The target is a fibronectin type-III domain-containing protein from Entelegynae.

Target sequence: MNNSQLFKGLVTSFADPFVVGVPGEPHSCQVTNRTSDCIYLDCESGEDGGLQQIFQLEVMSTDSDKFIANLTSRSSPNFIVCSLPPKESFILVVYAVNSKGRSKQVALHSSTLAGPAKEKGMFKSYDLIFFI

Starting minibinder sequence: MDVEAIYEDKVAEFLQAKDEALKSGKVKTPEQAIAFLREEVKKFDKDYKEIRKQASSEEEKEALDEYHRIWRGFAKVAIREIKREAQ

Predicted starting complex, target first:
């Protein structure tokens, strides 16, 4: 019995367990805490593309238009970025990297509190604008 | 004035303009995407200046200035990403 049309879909399903690619981007990102000098960012990982992935966070000050921090996390897209100026706004850019390349970026806005005030727990949702 | 509501309206207008530019095919290439973003920044800069003239308090001016910086920040990182992907 030759069912080549029927088995074509089945063969495709098992055909390439070794296909690798760039990671999927992190998603569901939230700023979970802020202080006068730190911002806490938690995301969910995307797919790793079949390779070990790491995560990067870049922080840009909207006041100076300069990137002031670049952090790596080797296990999850969760970050605590400190030594930030107080009462200032930032763009947080997060992405995943593997040996094939990097994911698309995800960008959020957050800000530090005026010192020495601290807020813990859930913060307001931030608008996440995806550009082309 | 309600600065937050104005900002939300401007974001919604941008998202609609982006959707129309993509659906119409006016934006297909990285160069076209960068040009689109720069034109939208010019519009936002112009609107910001006009709205800021109408602000009646320092608190309103400070909020408008903050939202304006944030908007330009998002545009800057978006343009950088488009350039990186086009390499």

All structures and outcomes described here are computed predictions, and none has been checked by experiment.

The first variant carries I70Q, in helix 3 of the binder, and is predicted to bind far worse than the starting design. I70 rests against target H109, whereas with glutamine the binder cannot be placed reliably on the target. A polar amide is probably a poor replacement for a branched hydrocarbon against this ring. The starting design remains the current lead.

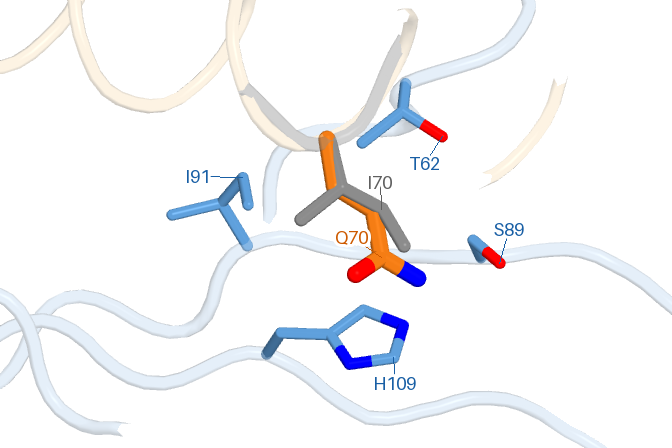
Binder I70Q overlaid on the earlier pose near target S89, I91 and H109, with the old side chain gray, the new one orange and target residues blue. Dashes in these pictures mark polar contacts in a single prediction; the text follows the consensus of the predictions, so the two can differ.

With R80H and E81A, both in helix 3, predicted binding is essentially unchanged. Binder R80 and E81 form salt bridges with target E58 and R102, respectively. H80 keeps only the contact with target F67, and A81 just grazes target Q105. The pose shifts, however, and binder R84 now pairs with target E58, and binder E85 with target R102. These replacement bridges may offset the losses. Neither substitution is kept.

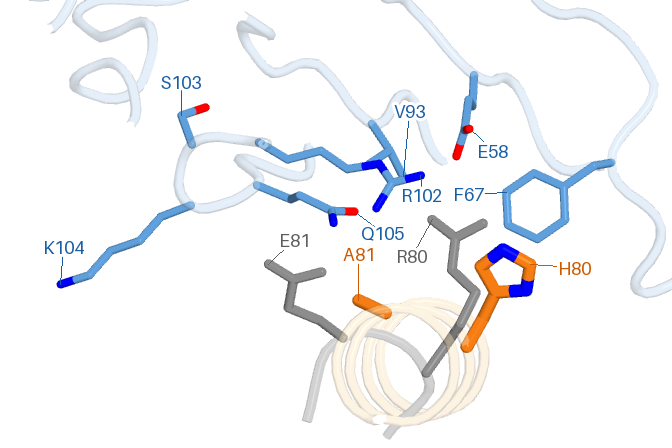
Binder R80H and E81A with target E58, F67, R102 and Q105.

Combining V27L in a loop with F74I in helix 3 greatly reduces predicted binding. Binder V27 has no lasting contact with the target, but F74 lies against target I91, A107, L108 and H109. The variant has no dependable pose. Losing the broad aromatic ring is the likelier cause, although the two substitutions are not tested separately.

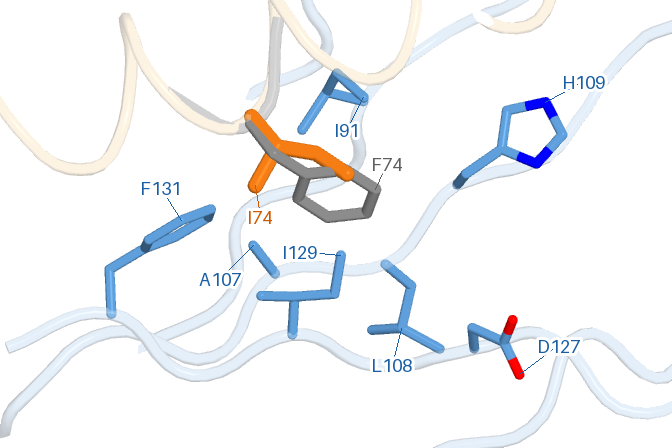
Binder F74I overlaid on the earlier pose among target I91, A107, L108 and H109.

G73V, in helix 3, is expected to give a weaker binder. The glycine only brushes target M60 and I91, while valine presses against target T62 and I91. The binder shifts, so that its R69 loses contact with target T62 and its K76 loses a hydrogen bond to the backbone of target D65. Glycine may let the helix approach closely, so added bulk here can cost contacts elsewhere.

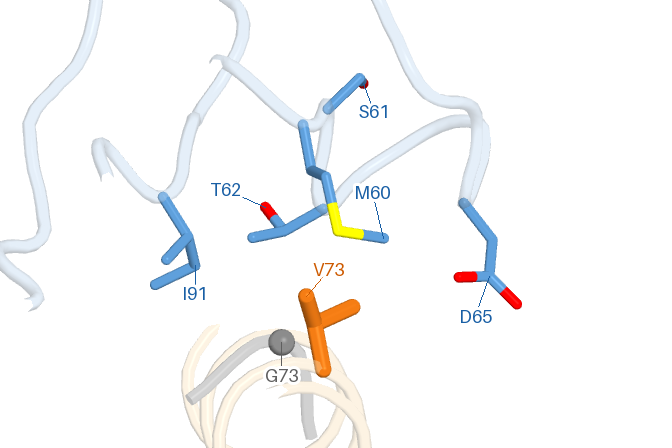
Binder G73V with target M60, T62, D65 and I91.

The variant with K18M in helix 1 and V77K in helix 3 is predicted to bind far worse. Binder K18 lies against target F131 and I132, and V77 sits on a hydrophobic patch of target M60, I91 and V93. No reliable placement is found for the variant. Burying a lysine charge in that patch is plausibly costly, though K18M may contribute.

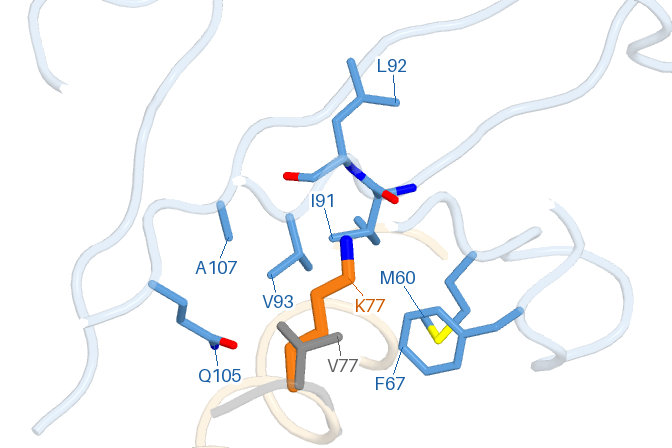
Binder V77K overlaid on the earlier pose near target M60, I91, V93 and Q105.

R69Y and R80L, both in helix 3, sharply reduce predicted binding. In the current lead, R69 contacts target T62 and pairs with target D63, while R80 contacts target F67 and pairs with target E58. Neither tyrosine nor leucine can form a salt bridge, which may explain why the variant finds no convincing pose.

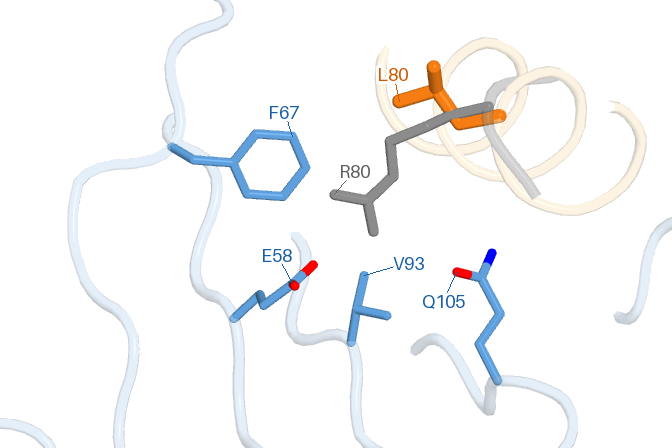
Binder R80L overlaid on the earlier pose near target E58 and F67.

A much weaker binder is expected from V77T with I82D, again in helix 3. Threonine resembles valine in shape but brings a hydroxyl to the target's M60, I91 and V93 patch. Aspartate puts a charge where binder I82 meets target I132. The variant's placement is uncertain, and added polarity at either hydrophobic contact could be responsible.

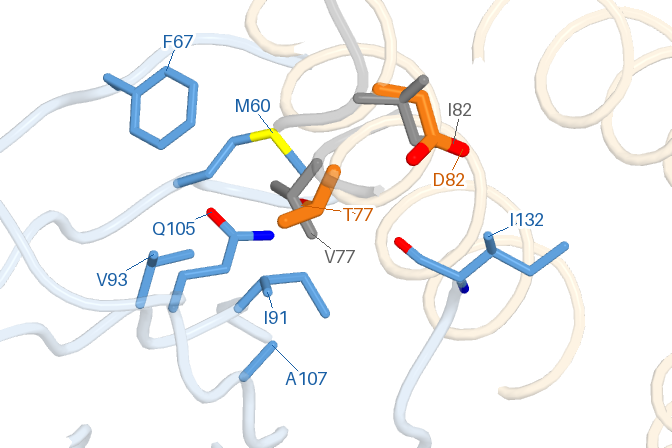
Binder V77T and I82D overlaid on the earlier pose near target M60, I91, V93 and I132.

With K18Y in helix 1 and E50A in helix 2, predicted binding is improved. Y18 only skims target I132, making less contact than the lysine, and position 50 has no steady target contact before or after. Elsewhere, binder F74 gains contact with target L128, and binder R80 is no longer near the like charge of target R102. These indirect changes may help, but neither substitution can be credited alone. This variant becomes the current lead.

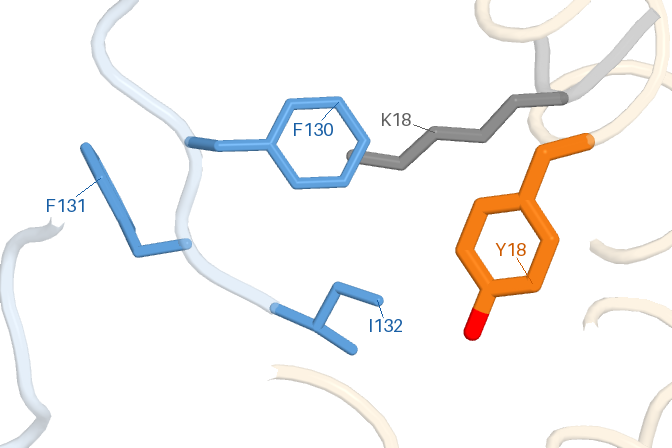
Binder K18Y with target F130, F131 and I132.

Adding Y67L and R69L in helix 3 gives a variant predicted to bind far worse than the current lead. L67 keeps the tyrosine's contact with target Y126, but L69 hardly reaches target T62 and D63, and the salt bridge with D63 is gone. The pose also shifts. The lost charge pair is a reasonable suspect, although the smaller side chain at 67 may matter too.

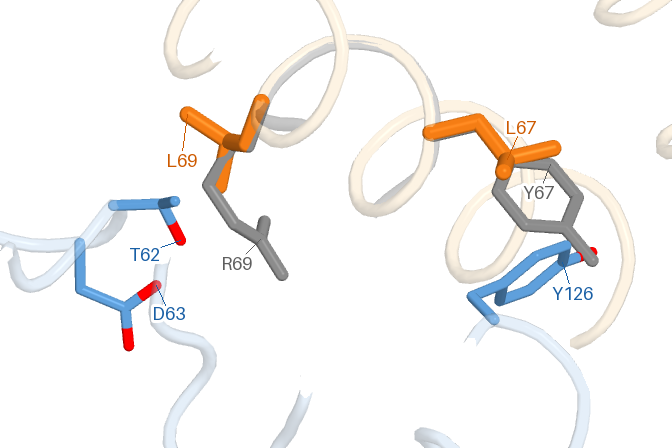
Binder R69L and Y67L with target T62, D63 and Y126, the old binder overlaid on the new pose.

A5Y in helix 1 together with R80K in helix 3 strongly reduces predicted binding. Binder position 5 makes no steady target contact in either form, and K80 retains both the bridge to target E58 and the contact with target F67. These contacts do not explain the result. The binder does move, losing hydrogen bonds from its K76 to the target D65 backbone and from its V77 backbone to target Q105, but the R80H and E81A variant loses those without penalty.

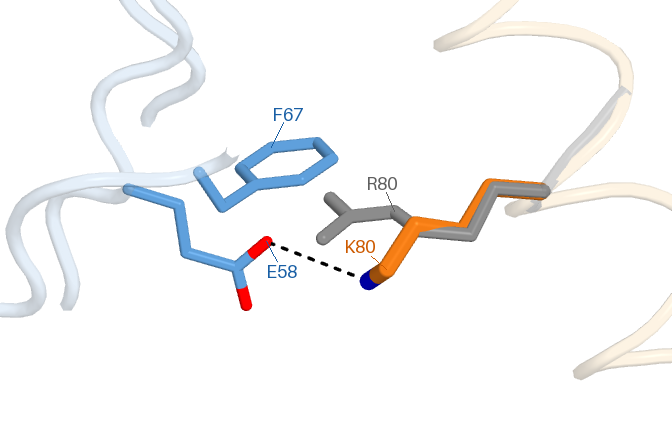
Binder R80K with target E58 and F67, the old binder overlaid on the new pose.

The helix 3 pair R69K and R84K is expected to make a much weaker binder. K69 preserves the contacts with target T62 and D63, and K84 gains a bridge to target E58 while staying near the positive target R102. In the shifted pose, however, binder E81 approaches the like charge of target E58, and hydrogen bonds to target D65, S89 and Q105 are lost. Conserving charge does not guarantee that the interface keeps its geometry.

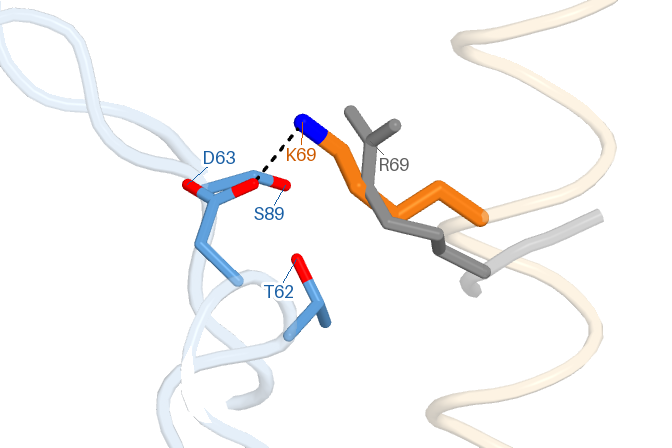
Binder R69K with target T62, D63 and S89.

For R80N with R84M, predicted binding is greatly reduced. N80 still touches target F67 but has no bridge to target E58, and M84 loses the arginine's contact with target R102. The pose shifts, bringing binder E81 close to target E58. Unlike in the R80H and E81A variant, position 84 cannot supply a replacement positive charge, which may account for the difference.

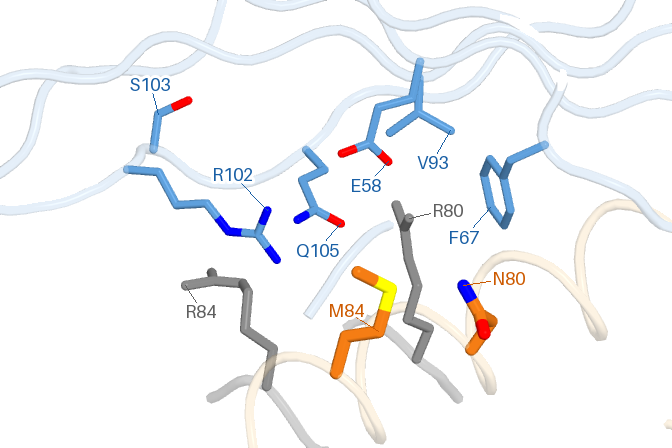
Binder R80N and R84M with target E58, F67 and R102.

The variant carrying E4Y in helix 1 and R69L in helix 3 is predicted to bind far worse. In the current lead, E4 forms a salt bridge with target K124 and lies against target Y126, while R69 pairs with target D63. Both binder charges are removed, and no trustworthy pose emerges. Every variant that replaces R69 fares badly, which suggests that it matters, though each carries a second substitution.

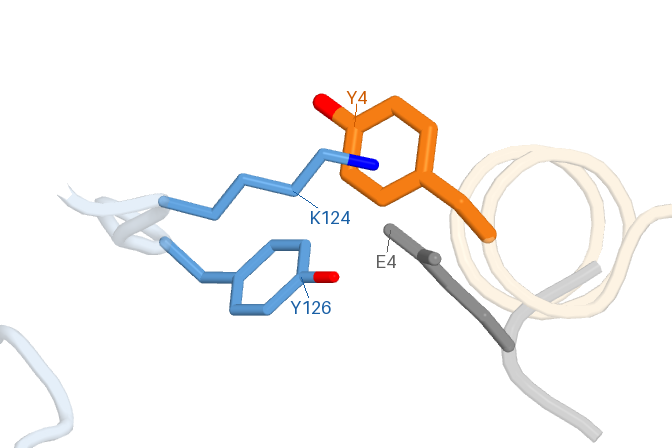
Binder E4Y with target K124 and Y126.

E66K and F74K, both in helix 3, cause a large drop in predicted binding. Binder E66 hydrogen-bonds to target S89, and F74 is by now surrounded by target I91, A107, L108, H109, L128 and F130. The variant cannot be positioned with confidence. A lysine in this largely hydrophobic pocket is the more probable cause, in keeping with the result for the variant containing F74I.

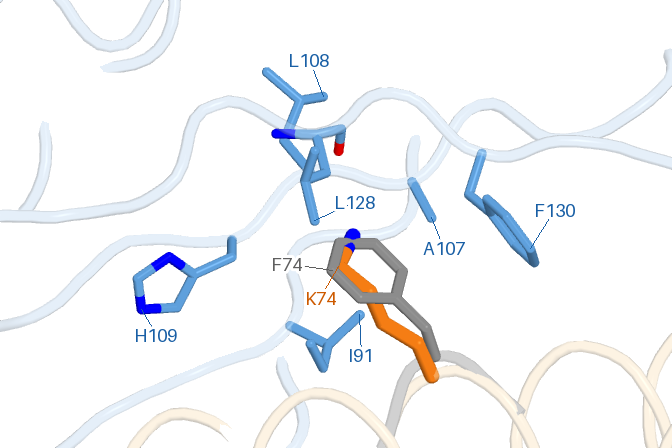
Binder F74K overlaid on the earlier pose among target I91, A107, L108, H109, L128 and F130.

E66R on its own is expected to give a stronger binder. The glutamate's hydrogen bond to target S89 gives way to a glancing contact, and binder R69 gains packing against its partner, target D63. That gain, or the change in charge, may help, but the contacts offer no clear explanation. E66R joins K18Y and E50A in the current lead.

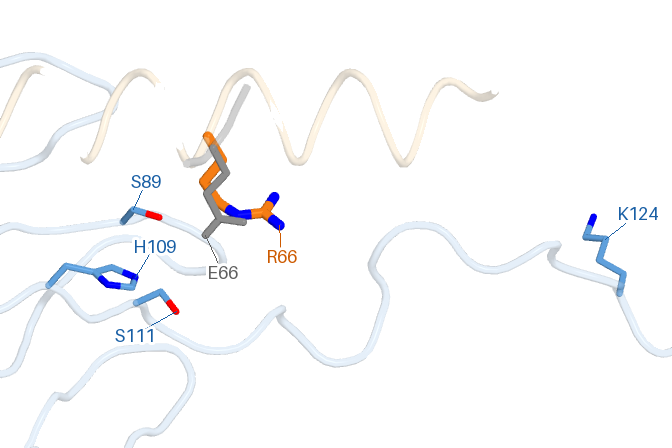
Binder E66R with target S89, H109, S111 and K124.

L15K in helix 1 and H68L in helix 3 together improve predicted binding. Binder L15 has no steady target contact, whereas K15 reaches target I129, presumably using the hydrocarbon part of its long side chain. Position 68 stays off the interface, though leucine generally favors helices and might steady the binder. The two contributions cannot be separated, and both substitutions pass into the current lead.

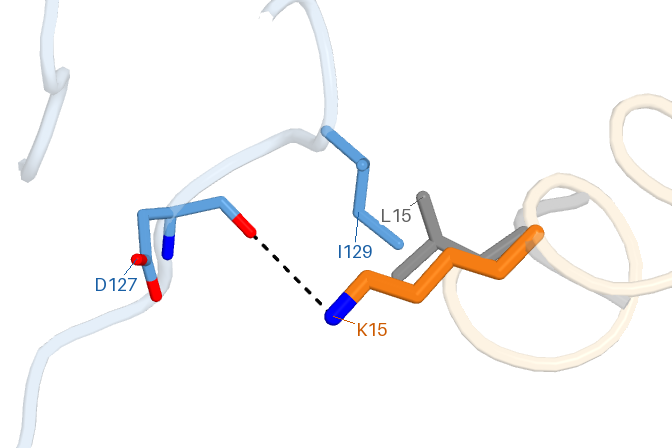
Binder L15K with target D127 and I129.

R66K, in helix 3, leaves predicted binding about the same. Arginine and lysine both make only marginal contact with target S89, so the particular shape of arginine seems unnecessary here. This also supports F74K as the main problem in the earlier pairing with E66K. The current lead keeps R66.

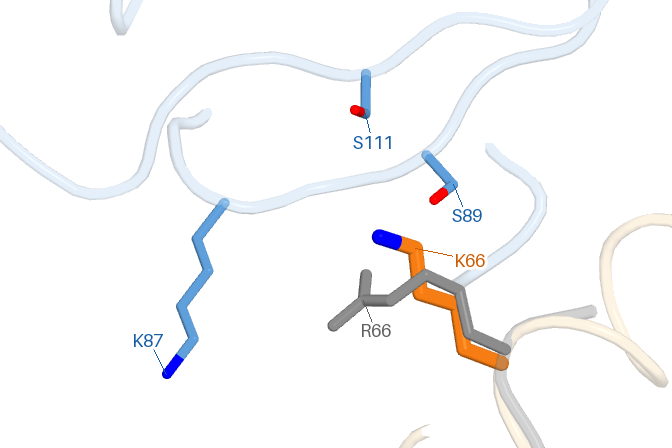
Binder R66K with target K87, S89 and S111.

The best design overall carries L15K, K18Y, E50A, E66R and H68L. It is predicted to bind far better than the starting design, and its interface is modelled with confidence.

Final sequence: MDVEAIYEDKVAEFKQAYDEALKSGKVKTPEQAIAFLREEVKKFDKDYKAIRKQASSEEEKEALDRYLRIWRGFAKVAIREIKREAQ

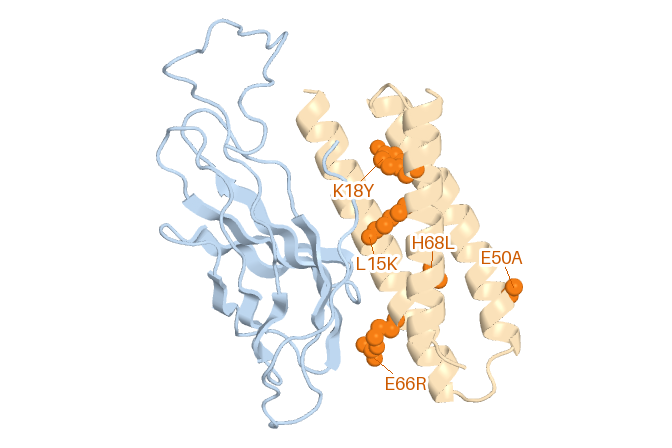
The whole final complex, with the target pale blue, the binder pale orange and the side chains that differ from the start shown as orange spheres.

Against this target, the predictions favor a binder whose helix 3 lays a hydrophobic face across the target's strands. Binder I70 meets target S89 and H109, the aromatic F74 fills the site formed by target I91, A107, L108, H109 and L128, and V77 covers target M60, F67, I91 and V93. Glycine is preferred to valine at binder position 73. Binder L37, W71 and A78 add nonpolar contact with the target loop around L128 and F130, although these positions are not varied.

Around that center, the favored design matches the target's charges. Binder R69 pairs with target D63, K76 with target D65, R80 with target E58, E81 with target R102 and E85 with target K104. From helix 1, binder E4 pairs with target K124, E4 and E8 hydrogen-bond to target Y126, and K15 touches target I129. Arginine is the safest choice at binder positions 69, 80 and 84, although the bridges from 80 and 81 appear replaceable when neighbors take them over. At binder position 66, arginine is favored over glutamate, and lysine does about as well.

The predictions argue against polar or charged side chains at binder positions 70, 74, 77 and 82, against giving up the ring at 74, and against assuming that lysine can always stand in for arginine, with the caution that most of this evidence comes from paired substitutions. The predicted gains come from changes at the edge of the interface or away from it, with the hydrophobic center and its flanking salt bridges left intact.